# Nanobody variants against a ClpX-type ZB domain

The target, a ClpX-type ZB domain-containing protein from Phycisphaerae, presented a loop-rich site where aromatic and aliphatic side chains lay among many carboxylates. A binder had to cover the nonpolar groups without stripping the acidic ones of water and leaving them unpaired.

Target sequence: MNEENATPQDFLCDFCEACWGEDRPMVEGHRGSLICGRCLTLAFDALWNRGQGVPRPETEVCIMCLSPNDDPVWISPARDTARICKRCAKQSAVMLERDKDCGWKRPML

Starting nanobody: QLQLVESGGGLVQAGGSMRLSCAASRNIGTYIVGWHRQAPGKQRELVAKINRRRIAYVDSVKGRFTISRDNTKNTVYLQMNSLKVEDTAVYYCAASTLTSGKRYWGQGTQVTVSS

Co-folded model of the target and the binder:
Amino acid sequence: MNEENATPQDFLCDFCEACWGEDRPMVEGHRGSLICGRCLTLAFDALWNRGQGVPRPETEVCIMCLSPNDDPVWISPARDTARICKRCAKQSAVMLERDKDCGWKRPML
Amino acid sequence: QLQLVESGGGLVQAGGSMRLSCAASRNIGTYIVGWHRQAPGKQRELVAKINRRRIAYVDSVKGRFTISRDNTKNTVYLQMNSLKVEDTAVYYCAASTLTSGKRYWGQGTQVTVSS
């Protein structure tokens, strides 16, 4: 098996650029954007547990849903063009938790 | 349970073309779908993968093979051009979830490239 030596178009998280893998599950957004479990932990914690979302910049959208909704967003510290809104963070958490083989759990206070 | 059925394999002359199809039993829009192949005496290897907008190929098929999908038919295709004898293998369709990597396999379809 040589998947680790695959092409440069491997599936990368759009929030941190890390590769998809066994310990790095991902959720896919509307146009094929990807958020990995580690970024989702940070985003969910900030948006849902700590209330630390920021207002969405007027000219930018959540890269997961591509919708100009009024939800606060989490902006990736690794890539400031990558942002996820509060509802997409929750929807993505539900998606990961539904997969019984995944093991990812949303962070709790 | 997701079920995958491959079709389109057979005999082809070197330099020829062939298109494989992988029909899924339900919507596969949230899966990574890929083609793997196993030549006699060798390990099964990845050929190509696709999800909604991301595609990856192994180097040996770049420029010759194209993976695509039709979500309205729950089908993924592998267009194989400029076929070589080394491409002779059983080709398997596989689907994985992005959330866990759990993999579902089809039964395989034989591709034989003759010189």
């Amino acid at each position: 098996m040589n998947e680790e030596n695959a092409t440069p178009q491997d599936f990368l998280c759009d929030f941190c650029e890390a590769c998809w893998g066994e310990d790095r599950p991902m959720v896919e957004g509307h146009r094929g954007s990807l958020i990995c479990g580690r970024c989702l932990t940070l985003a969910f914690d900030a948006l849902w547990n700590r209330g630390q979302g920021v207002p969405r910049p007027e000219t930018e959208v959540c890269i997961m849903c591509l919708s100009p909704n009024d939800d606060p967003v989490w902006i990736s510290p690794a890539r400031d063009t990558a942002r996820i809104c509060k509802r997409c963070a929750k929807q993505s958490a539900v998606m990961l938790e539904r997969d019984k083989d995944c093991g990812w759990k949303r962070p709790m206070l | 349970q997701l079920q995958l059925v491959e079709s389109g394999g057979g005999l082809v002359q070197a330099g020829g073309s062939m298109r494989l199809s992988c029909a899924a039993s339900r919507n596969i829009g949230t899966y990574i779908v890929g083609w793997h192949r196993q030549a006699p005496g060798k390990q099964r290897e990845l050929v190509a993968k696709i999800n909604r907008r991301r595609i990856a190929y192994v180097d040996s098929v770049k420029g010759r093979f194209t993976i695509s999908r039709d979500n309205t038919k729950n089908t993924v295709y592998l267009q194989m051009n400029s076929l070589k004898v080394e491409d002779t293998a059983v080709y398997y369709c596989a689907a994985s979830t992005l959330t866990s990597g759990k993999r579902y396999w089809g039964q395989g379809t034989q591709v034989t490239v003759s010189s």

All structures were modelled, and each mutation's effect on binding was assessed by computation rather than experiment. Numbering is sequential along each chain, and the starting nanobody was the first running best.

## 1. I55S and S100K

Binder I55 in CDR2 had no steady target contact, while S100 in CDR3 hydrogen-bonded to target D99 and lay against D101 and C102. The double mutant scored below the running best. It could not be placed reliably on the target, and neither mutation could be blamed alone.

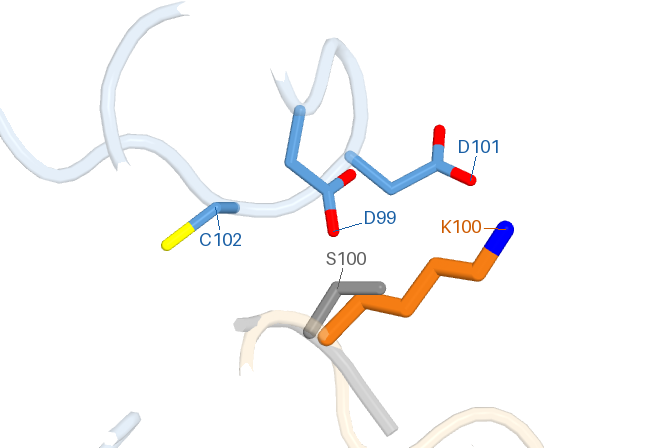
S100K beside target D99, D101 and C102, with the old side chain gray, the new one orange and target residues blue. Dashes in these pictures mark polar contacts in a single prediction; only those that persist from model to model count as bonds in the text.

## 2. T99Y

In CDR3, binder T99 rested against the target's helical L96 and hydrogen-bonded to D99. Tyrosine was predicted to be damaging. No dependable pose emerged, but the ring may have been too large to put its hydroxyl where threonine's had been.

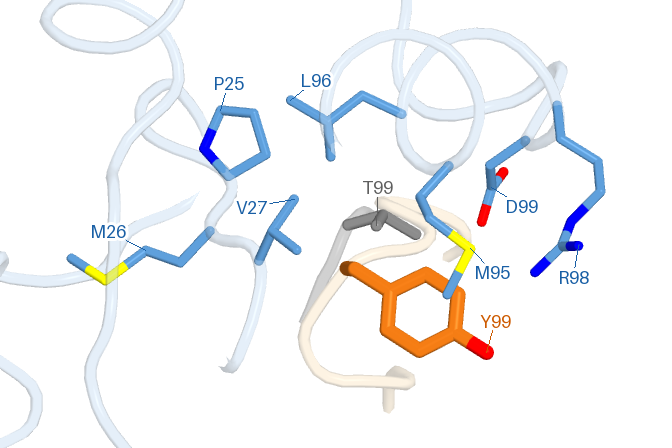
T99Y with target M95, L96, D99 and nearby residues.

## 3. R52D and T99R

Binder R52 in CDR2 made hydrogen bonds with target E28 and G29, and T99 touched target L96 and D99. Together the mutations scored below the running best. The pose was uncertain; an acid near target E28, a long side chain replacing threonine, or both could have been responsible.

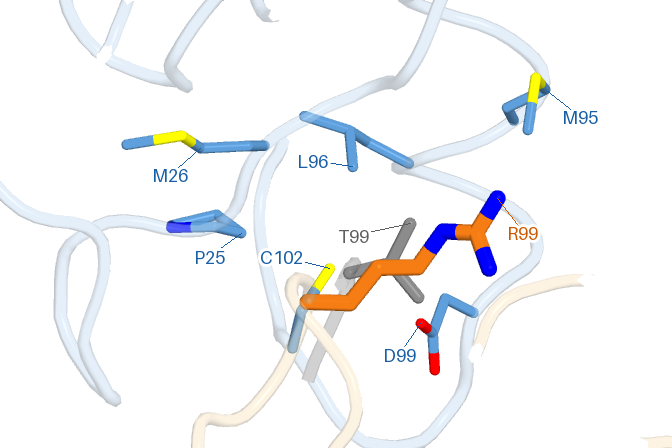
T99R among target residues including M26, L96 and D99.

## 4. T97Y

Binder T97 in CDR3 formed a hydrogen bond with target D99. The mutation was predicted to be tolerated, though it was not carried forward. Tyrosine only grazed target W20 and D99, suggesting that the original bond was dispensable.

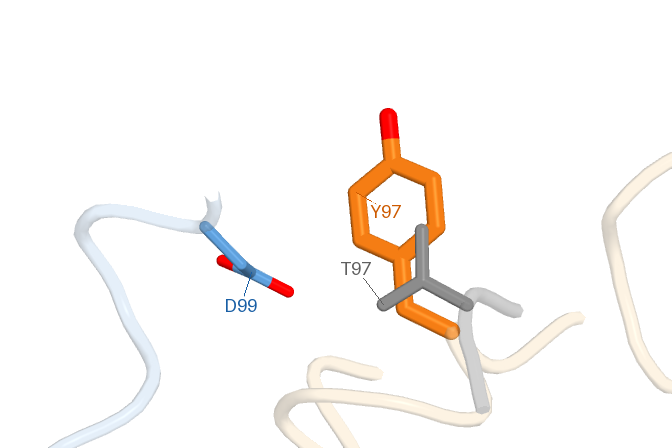
T97Y next to target D99.

## 5. R54Y and L98N

Binder R54 in CDR2 touched target F11 and L34, paired with D14 and bonded to the G32 backbone. L98 in CDR3 met target W20 and M26 through packing and backbone hydrogen bonds. This pair was predicted to be damaging. No reliable pose resulted, and the loss of charge could not be separated from the loss of nonpolar surface.

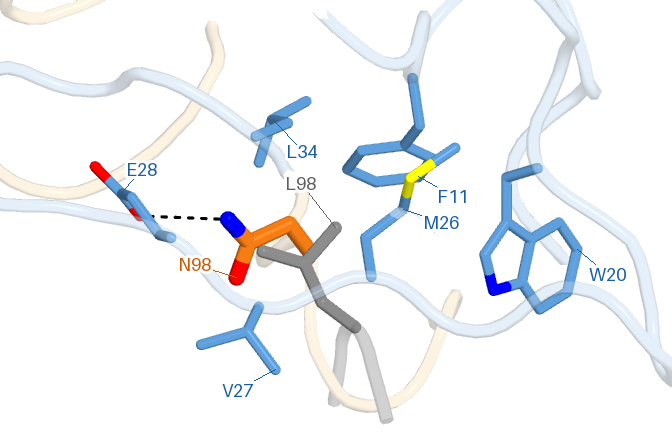
L98N with target F11, W20, M26 and their neighbours.

## 6. G101T

Binder G101 in CDR3 only brushed target W20. Threonine scored about level with the running best and was not kept. It reached target G21 and E22, but these added loop contacts apparently brought no net benefit.

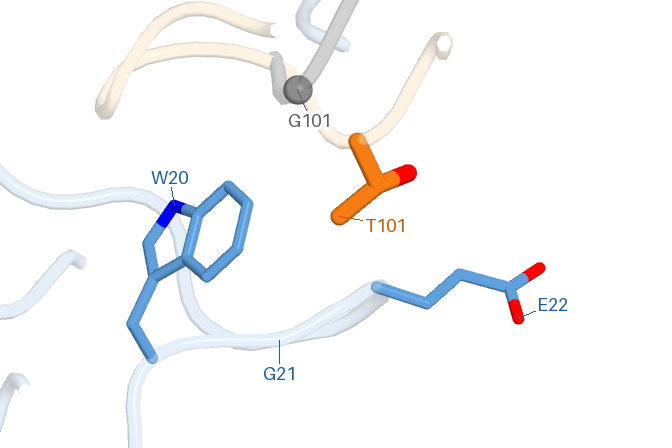
G101T alongside target W20, G21 and E22.

## 7. T99L

This mutation removed the hydroxyl from binder T99, which contacted target L96 and D99. The variant scored below the running best. Its placement was unresolved, but together with T99Y it suggested a position suited to a small hydrogen-bonding side chain.

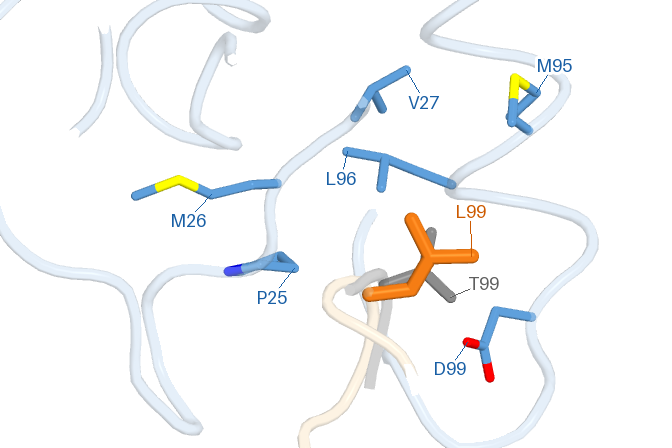
T99L near target M26, M95, L96 and D99.

## 8. N51V

Binder N51 in CDR2 leaned on target F11. Valine was predicted to be damaging. Without a trustworthy pose, one could only infer that branching or lost polarity suited this position poorly, despite the aromatic neighbour.

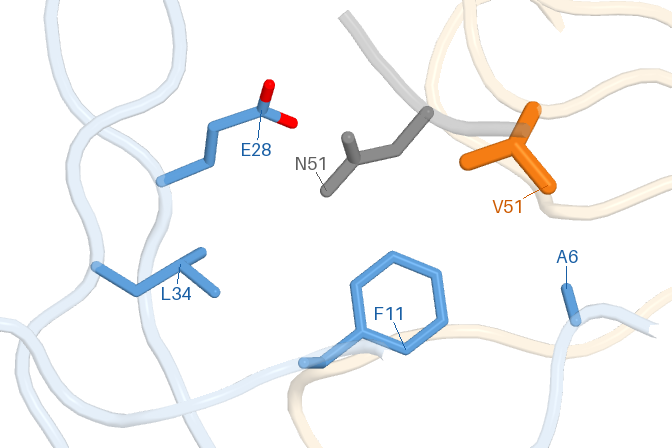
N51V with target A6, F11, E28 and L34.

## 9. I32S

In CDR1, binder I32 lay against the rings of target F11 and W20. Serine scored below the running best. No convincing complex emerged, perhaps because a small polar side chain covered those rings poorly.

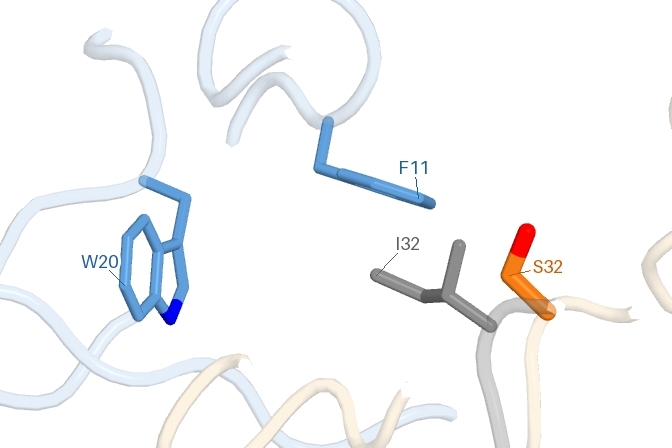
I32S facing target F11 and W20.

## 10. I32V

Binder I32, in contact with target F11 and W20, was shortened by one carbon. The variant scored above the running best and replaced it. Valine retained both aromatic contacts, while binder L98 gained packing against target E28, and binder K102 against target D101. A smaller but still nonpolar residue may have let CDR3 settle closer.

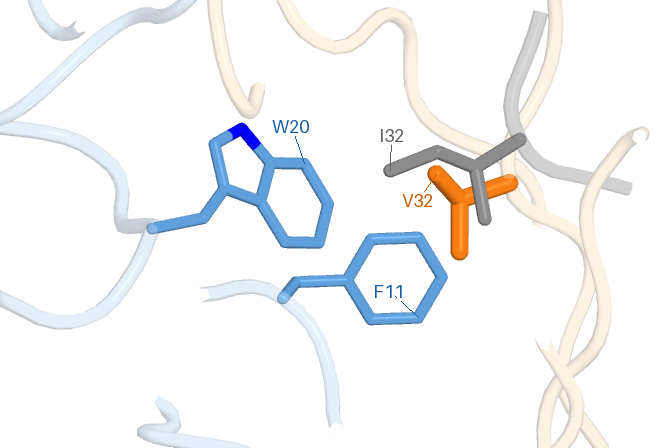
I32V facing target F11 and W20.

## 11. R54Y

Binder R54 now bonded to the backbones of target D10 and G32, touched F11 and L34, and formed a salt bridge with D14. Tyrosine alone was predicted to be severely damaging. The pose was uncertain, but a neutral ring probably could not reproduce arginine's charge and spread of hydrogen bonds.

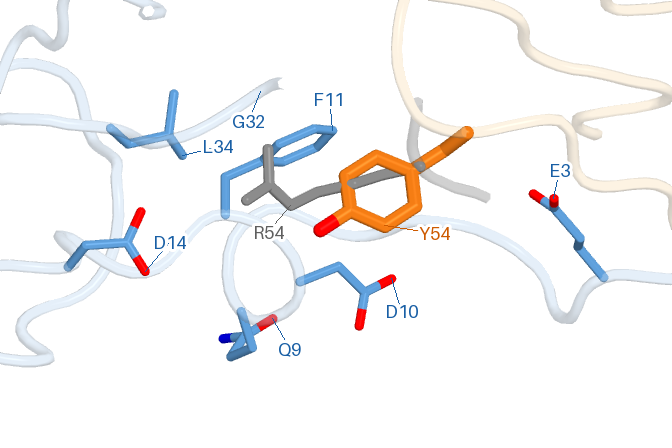
R54Y among target residues including D10, F11, D14, G32 and L34.

## 12. N51D

Binder N51, still against target F11, exchanged its amide for a carboxylate. This was predicted to be advantageous, and D51 joined V32 in the running best.

Aspartate kept the F11 contact but sat near the like charge of target E28. Meanwhile, binder R53 and R54 gained salt bridges to E28, binder K49 reached target W20, and binder L98 lost its E28 contact. The new acid may have organized the neighbouring arginines well enough to outweigh the repulsion, which valine could not have done through charge.

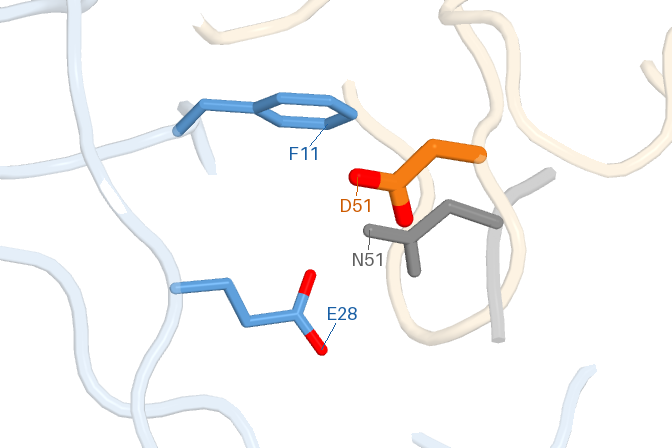
N51D beside target F11 and E28.

## 13. R54K

Binder R54 was by now paired with target E28, while still touching F11 and L34 and bonding to the G32 backbone. Lysine scored far below the running best. It gave no reliable pose. Positive charge alone seemed insufficient, and both this result and R54Y pointed to a need for arginine's flat guanidinium group.

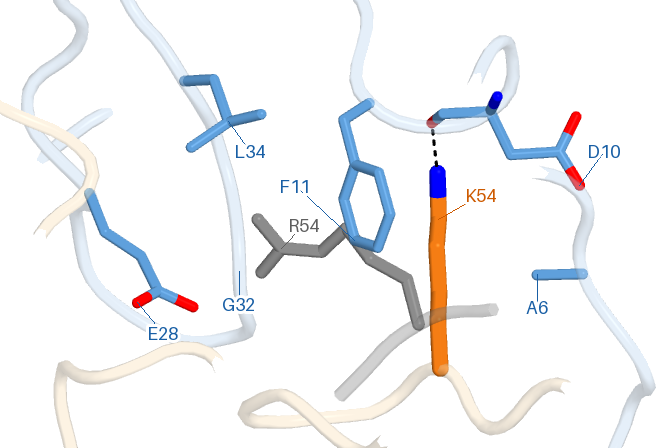
R54K near target F11, E28, G32 and L34.

## 14. K102R and Y104H

Both binder residues, in CDR3, met target D101: K102 by packing and Y104 through a hydrogen bond. The pair scored above the running best, and both mutations were carried forward.

R102 formed a salt bridge with target D101, whereas H104 made no lasting contact. Farther away, binder Y57 and K62 gained contacts with target T7, and binder D59 with target Q9. The salt bridge was a plausible contributor, but neither mutation was tested alone.

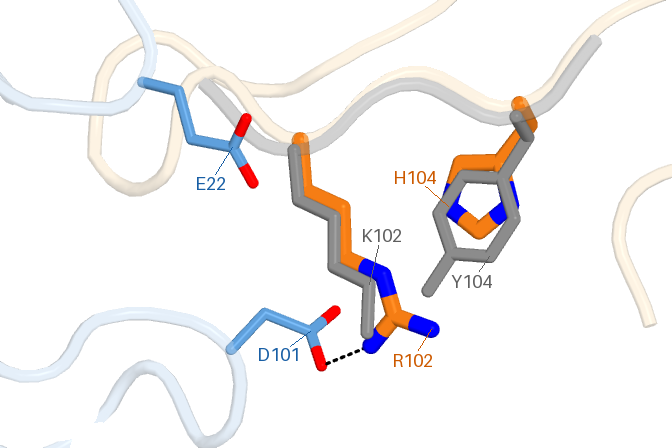
K102R and Y104H with target E22 and D101.

## 15. L98I

Binder L98 rested on target W20, and its backbone hydrogen-bonded to W20 and M26. Its isomer was predicted to be strongly damaging.

Isoleucine kept these interactions and added packing against target M26, so the local contacts did not explain the result. Elsewhere, binder K49 lost target W20, and binder Y57 lost target T7 and P8. Branching nearer the backbone may have shifted the whole nanobody.

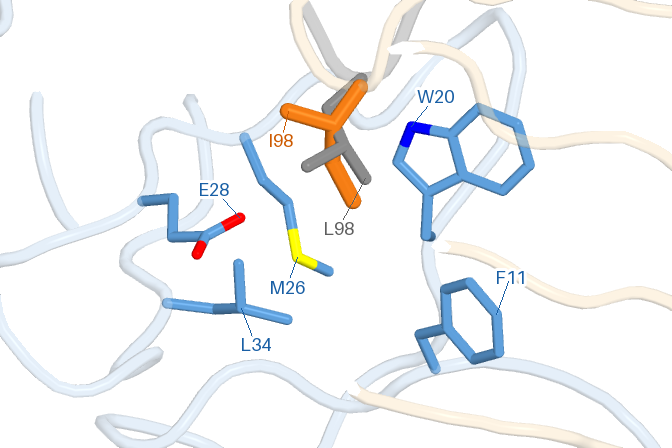
L98I among target F11, W20, M26, E28 and L34.

## 16. R52S

Binder R52 formed a salt bridge with target E28. Serine scored below the running best. It made no steady target contact, and although binder L98 regained E28, binder K49, A56 and Y57 lost packing against target W20, D10 and T7, respectively. Removing a positive charge probably left target E28 and binder D51 less well compensated.

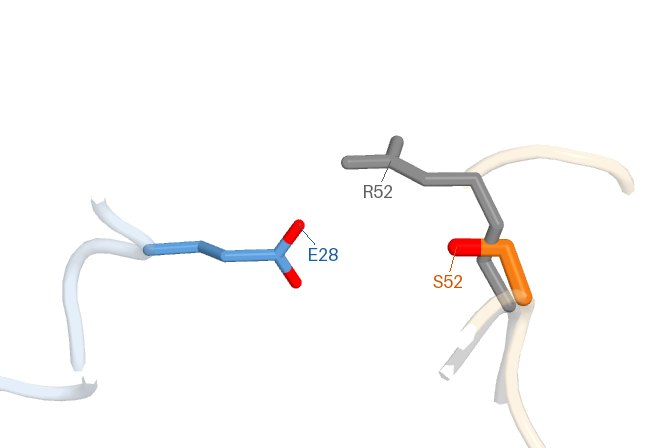
R52S next to target E28.

## The resulting design and what the target favored

The overall best came from step 14 and carried I32V, N51D, K102R and Y104H. It scored far above the start, and its interface was predicted with moderate confidence.

Final sequence: QLQLVESGGGLVQAGGSMRLSCAASRNIGTYVVGWHRQAPGKQRELVAKIDRRRIAYVDSVKGRFTISRDNTKNTVYLQMNSLKVEDTAVYYCAASTLTSGRRHWGQGTQVTVSS

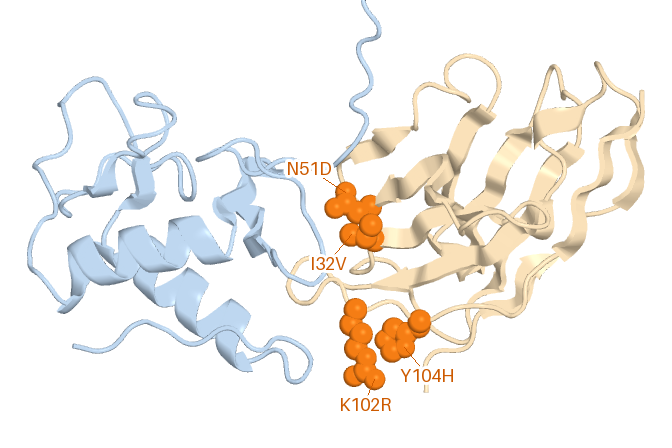
The final complex, with the target pale blue, the binder pale orange and the side chains that differ from the start as orange spheres.

The predictions favored closely fitted nonpolar side chains on the target's aromatic residues: valine at binder position 32 against F11 and W20, and leucine at 98 against W20. Around target E28, they favored binder arginines at 52 and especially 54, with aspartate at 51. Binder R53 joined this cluster but was never varied. Toward target D99 and D101, they favored a small, polar threonine at binder position 99 and the combination of R102 with H104. Binder positions 97 and 101 each accepted a larger residue without benefit.

The modelled results argued against bulk at binder position 99, serine at 32 or 52, and valine at 51. They also cautioned against assuming that similar residues were interchangeable, since R54K and L98I were among the largest predicted losses.